# Substitutions in a minibinder against a Haladaptatus DUF7344 protein

The target is a DUF7344 domain-containing protein from Haladaptatus.

Target sequence: MPFDTLSENDRDAERWKTSATPDLDTLFTVFSNELRRETLFALQGEDRALSLSDLVGRLEGGTDERIRTSLVHAHLPMLEEARLVTWNRAQESVEMESFPEKYHRLLATVDRTA

Starting binder sequence: SLSKKEEREMLKEYLKDAKQSAKILRPLLRFIQKEAEEAEEEGEEDEDAFTPADVKQGKRFLKNFLKKRRKMKKYYKKNNQ

Structure prediction before any mutation:
Amino acid sequence: MPFDTLSENDRDAERWKTSATPDLDTLFTVFSNELRRETLFALQGEDRALSLSDLVGRLEGGTDERIRTSLVHAHLPMLEEARLVTWNRAQESVEMESFPEKYHRLLATVDRTA
Amino acid sequence: SLSKKEEREMLKEYLKDAKQSAKILRPLLRFIQKEAEEAEEEGEEDEDAFTPADVKQGKRFLKNFLKKRRKMKKYYKKNNQ
């Protein structure tokens, strides 16, 4: 860690690991990155799993190779640990998890802000 | 490892992304506040409603998020001289 002040944030972040359903800190952490937000919106618009290739093709912010690398090494692991998605590595597909309706309402609010 | 130029570009990208994320998190917090207030008045569906504790948690998160961005922006300015 480059800074000693991160210890306070680390303590708050650790409390969100114990829930079977994501808590608010987990959701805000996920929403603190554009690629993670866009991934959830792409999956929400589909009622079924997307192939990793289809998901990458729907996202912006770089080349497909760069986006795929970011998803595989950072964002999908984070979304999976937060129990927001199921990532089937053998099928190379991603599907949105079921979670409380209040979080669906929250996601709907975010997608439409400009 | 990363060159100084690469580190500078990664930090620049972080600061841009964090700024955009704050634009998303503020309306999220307002939405949570509105729902928490409405749920308290009706007293229904407490498990599916946001609560005053959720509002407090969200405010703390946003405060810490913005504090971190300010620290990283200050570091970026120092290392661009």

All structures and effects on binding come from computer modelling, not from measurement.

## 1. F50->W

In the binder's loop, F50->W is computed to be neutral, and the starting design remains the running best. Tryptophan keeps the phenylalanine's contacts with target K102, Y103 and L106, reaches target L24 and hydrogen-bonds to the K102 backbone. The site appears to accept a larger ring without rewarding it.

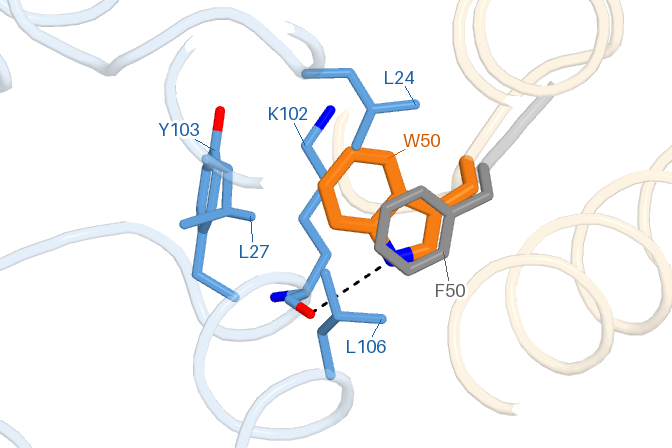
Binder F50->W, with the old side chain in gray, the new one in orange, and target L24, L27, K102, Y103 and L106 in blue. In every panel, a dashed line is a polar contact in that particular model; a bond that most other predictions lack is treated as absent in the text.

## 2. K68->F

K68->F, in binder helix 2, is expected to leave affinity unchanged and is not kept. Neither side chain touches the target consistently, so the added hydrophobic surface finds no partner there.

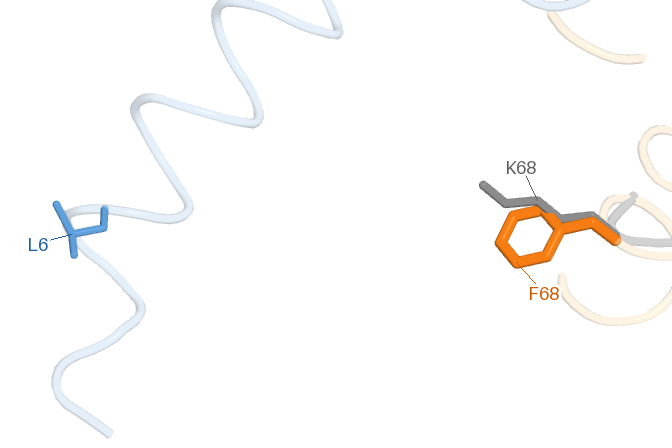
Binder K68->F with target L6.

## 3. K71->H

The helix 2 substitution K71->H has no clear computed effect and is set aside. Like lysine, histidine makes no stable contact with the target.

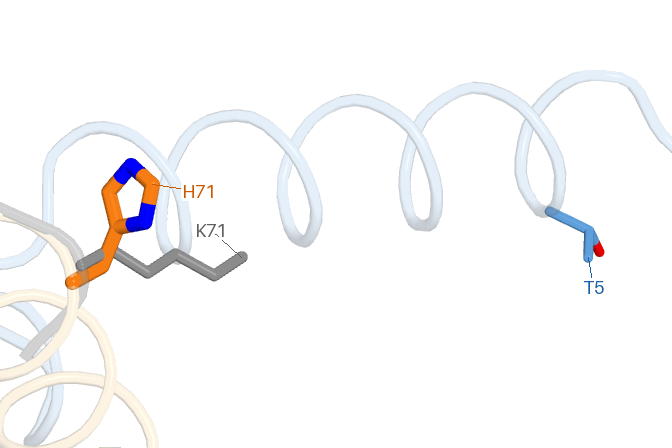
Binder K71->H with target T5.

## 4. D54->Y

D54->Y, in binder helix 2, is computed to be unfavorable and is dropped. Aspartate only grazes target L24 and K102, whereas tyrosine lies against target T21 and L24 and hydrogen-bonds to the P22 backbone. Elsewhere, binder D48 and Q57 lose their hydrogen bonds to target R105 and D25, respectively, and binder F50 loses target Y103. The bulky ring may make its contacts at its neighbors' expense.

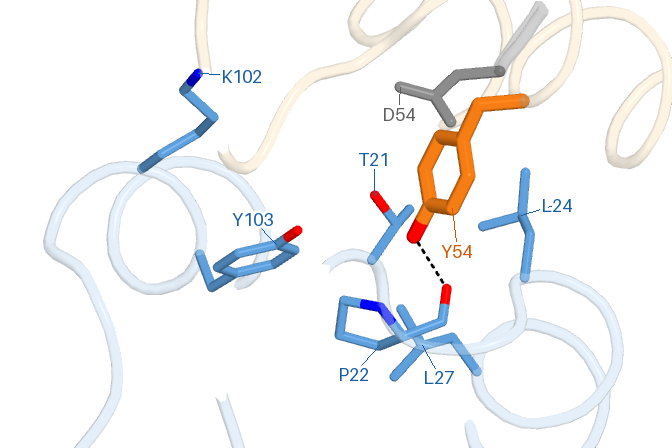
Binder D54->Y with target T21, P22, L24, K102 and Y103.

## 5. L28->N

Predicted affinity holds about level with L28->N in binder helix 1, and the running best keeps leucine. That leucine sits among hydrophobic target residues F28, F31, L106 and V110. Asparagine retains target F28 and L106 and adds a hydrogen bond to T109, which may offset the lost nonpolar contacts.

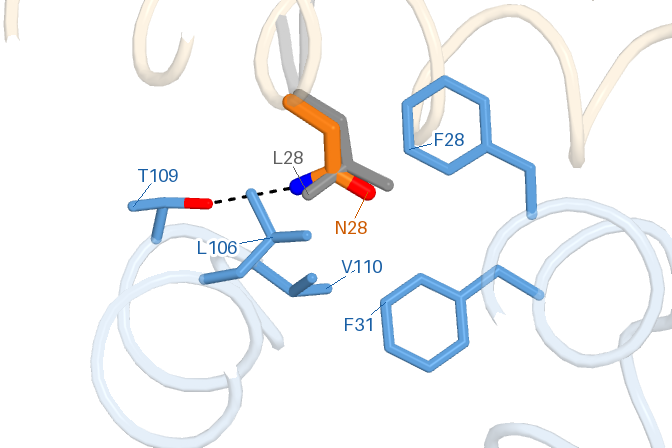
Binder L28->N with target F28, F31, L106, T109 and V110.

## 6. I24->L

In binder helix 1, I24->L is expected to reduce affinity and is not adopted. Both side chains rest against target R37, but leucine trades target V110 for T113. Because the two are isomers of similar hydrophobicity, the penalty probably reflects shape.

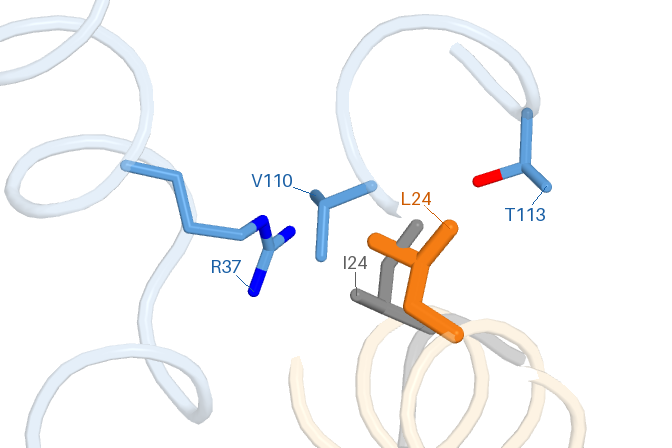
Binder I24->L with target R37, V110 and T113.

## 7. I24->M

The candidate carrying I24->M is computed to be unfavorable, so isoleucine stays. Methionine preserves the contacts with target R37 and V110 and adds T113, so losing V110 cannot explain both results at this position. The more rigid, beta-branched isoleucine may fit this surface better than either replacement.

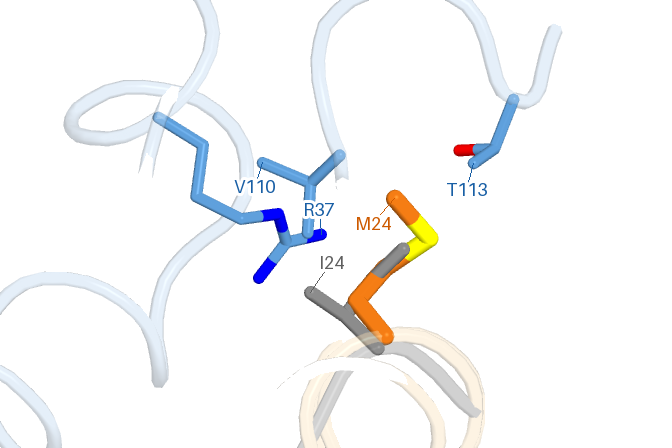
Binder I24->M with target R37, V110 and T113.

## 8. F61->K

F61->K, in binder helix 2, is expected to reduce affinity sharply and is discarded. Lysine meets target D25, F28 and T29, as phenylalanine does, and adds a hydrogen bond to T29. Binder D54 gains contact with target L24, but binder L28 loses target F28, and binder Q57 loses its hydrogen bond to target D25. A likely cost is placing a charge where a nonpolar ring covered target F28.

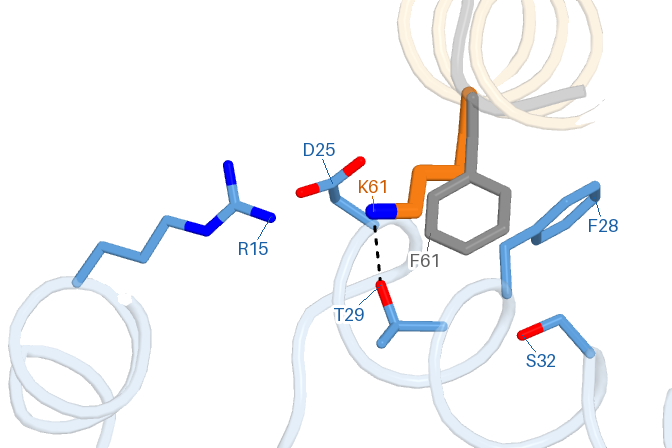
Binder F61->K with target R15, D25, F28, T29 and S32.

## 9. F61->M

At the same binder position, F61->M is computed to be unfavorable, though less so than lysine, and is not kept. Methionine holds target D25 and F28 but loses T29. Being nonpolar seems insufficient here, perhaps because a slender, flexible chain covers the patch less well than a ring.

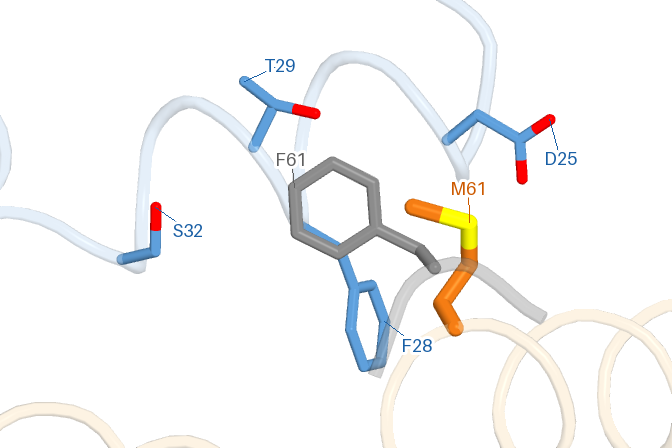
Binder F61->M with target D25, F28, T29 and S32.

## 10. E13->N

Little change in affinity is expected from E13->N in binder helix 1, and the running best stands. The glutamate's salt bridge to target R66 disappears, as does the contact between binder F31 and target T109. The charge pair appears dispensable, as salt bridges often are when water competes for the charges.

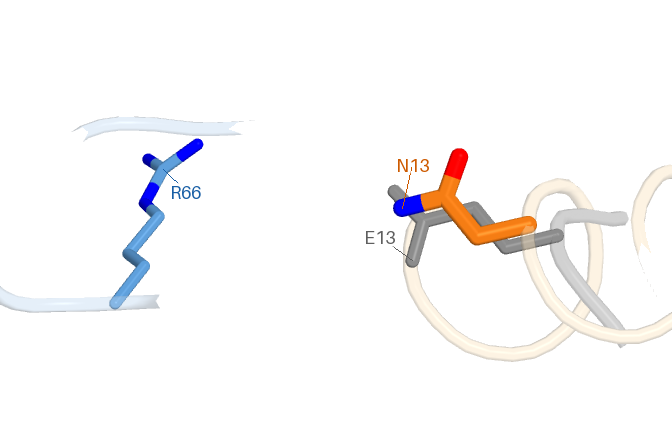
Binder E13->N with target R66.

## 11. R60->S

R60->S, in binder helix 2, is computed to be neutral and is not carried forward. Neither residue engages the target steadily, which probably explains why losing both length and charge matters little.

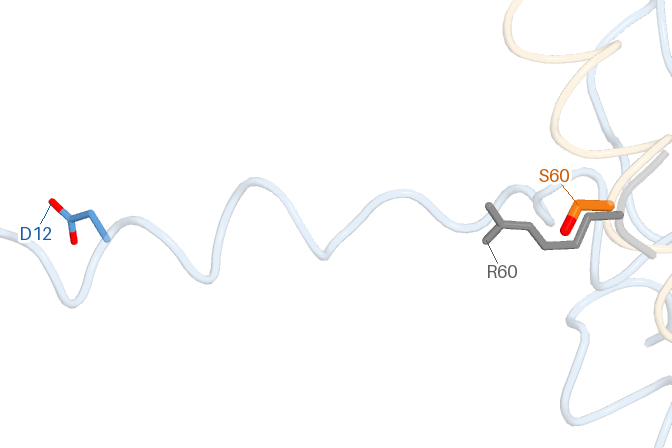
Binder R60->S with target D12.

## 12. K71->N

With K71->N in binder helix 2, expected affinity stays about the same, and lysine is retained. Asparagine, like lysine and histidine at this position, forms no lasting target contact.

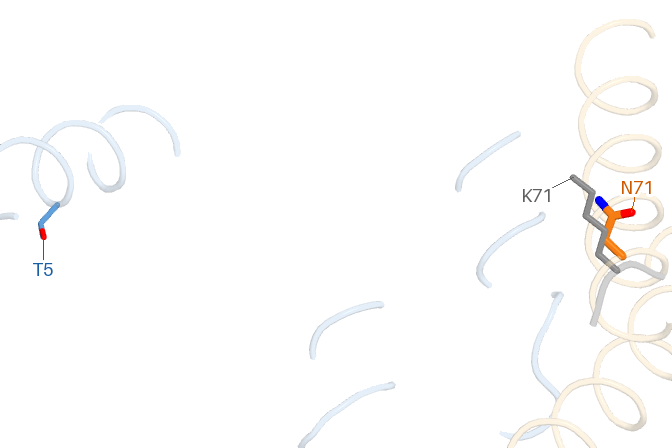
Binder K71->N with target T5.

## 13. K67->H

The computed effect of K67->H in binder helix 2 is negligible, leaving the running best unchanged. Neither side chain has a persistent partner on the target. Binder F31 loses contact with target T109 at no apparent cost.

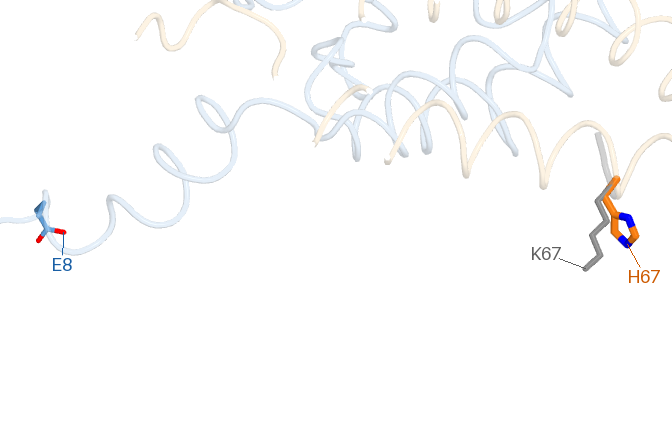
Binder K67->H with target E8.

## 14. F61->I

F61->I, in binder helix 2, is expected to preserve affinity without enhancing it, so phenylalanine stays. Isoleucine keeps target D25 and F28 and exchanges T29 for L24. On helix 1, binder I24 gains target S32, while binder D17 and S21 lose hydrogen bonds to the backbones of target E34 and S32. Binder D17 also moves clear of the like charge on target E34. These shifts may balance out, and the series suggests that a branched hydrophobic residue replaces the ring better than a flexible or charged one.

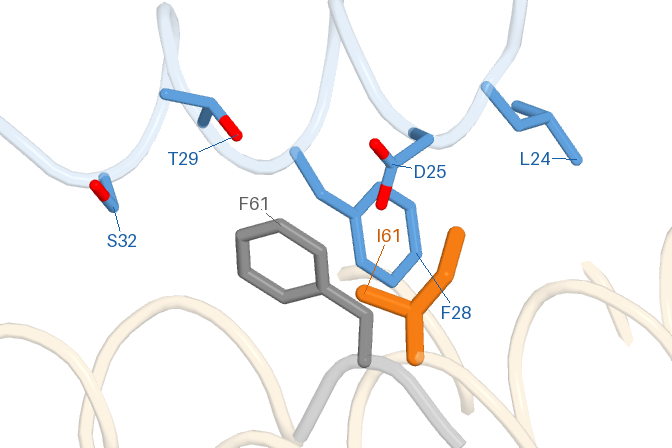
Binder F61->I with target L24, D25, F28, T29 and S32.

## 15. D54->N

In binder helix 2, D54->N is computed to be favorable, and this candidate becomes the running best. Aspartate lightly brushes target L24 and K102, and asparagine brushes only L24. Binder L28 loses target F28, and binder Q57 loses its hydrogen bond to target D25, so the contacts do not explain the gain. Removing the negative charge may help, but the tyrosine result suggests that the replacement must also be small.

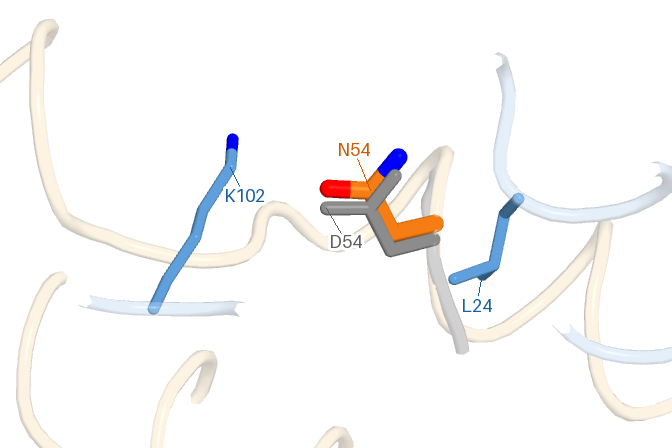
Binder D54->N with target L24 and K102.

## 16. Y14->W

Added to the N54 design, Y14->W in binder helix 1 is expected to enhance affinity and is carried forward. Tyrosine has no consistent target contact, whereas tryptophan rests against F3 in the target's N-terminal loop. Binder I24 also gains target A114, and binder L28 regains target F28. The larger indole plausibly reaches a hydrophobic partner that tyrosine cannot hold.

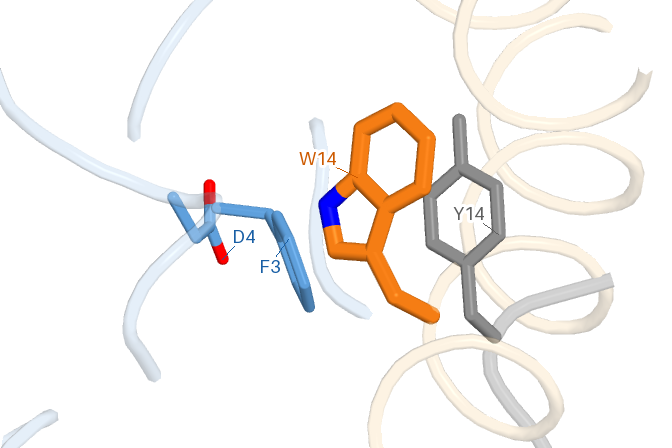
Binder Y14->W with target F3 and D4.

## 17. E47->P

E47->P, in the binder's loop, is computed to be neutral against the running best and is not kept. Both residues only skim target K102. Neighboring binder D48 loses contact with target E101 and backbone-mediated hydrogen bonds with target K102 and R105. Proline may reshape the loop, but these interactions seem to contribute little overall.

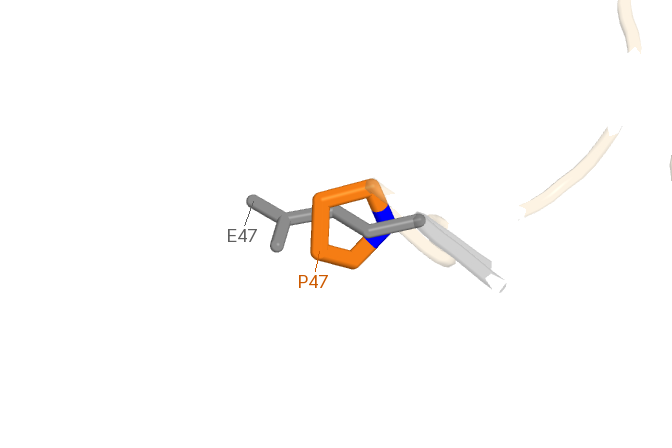
Close-up of binder E47->P, with no target residue near enough to be drawn.

## Final design and target preferences

The best design overall combines D54->N and Y14->W, and is computed to be far more favorable than the start, with a confidently predicted interface.

Final binder sequence: SLSKKEEREMLKEWLKDAKQSAKILRPLLRFIQKEAEEAEEEGEEDEDAFTPANVKQGKRFLKNFLKKRRKMKKYYKKNNQ

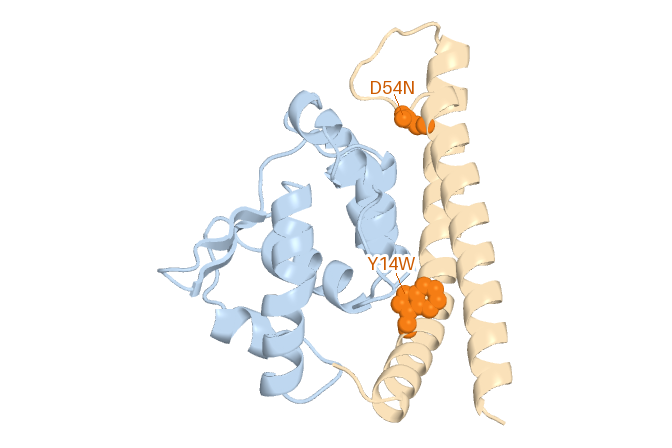
The final complex, with the target in pale blue, the binder in pale orange, and binder W14 and N54 as orange spheres.

The predictions favor a hydrophobic binder face over target L24, F28, L106 and V110, supplied by binder I24, L25, L28, F31, I32, F50 and F61. Of those tested, binder positions 24 and 61 are the most selective. Position 24 prefers isoleucine to leucine or methionine, and position 61 prefers phenylalanine or isoleucine. Binder position 50 accepts either phenylalanine or tryptophan, and position 28 tolerates a hydrogen-bonding asparagine.

Around this face, the predictions favor tryptophan at binder position 14, where it joins binder L11 and M72 against target F3, and a small, neutral asparagine at position 54. Binder S21 hydrogen-bonds to target R37, and binder E35 and D48 pair with target R105, although none of these positions is tested directly. The substitutions tried at binder positions 13, 47, 60, 67, 68 and 71 make little computed difference.

The choices to avoid, on these predictions, are lysine above all at binder position 61, methionine at 61 or 24, leucine at 24, and a bulky tyrosine at 54. Side-chain shape and chemical match appear to be better guides on this target than added contacts alone.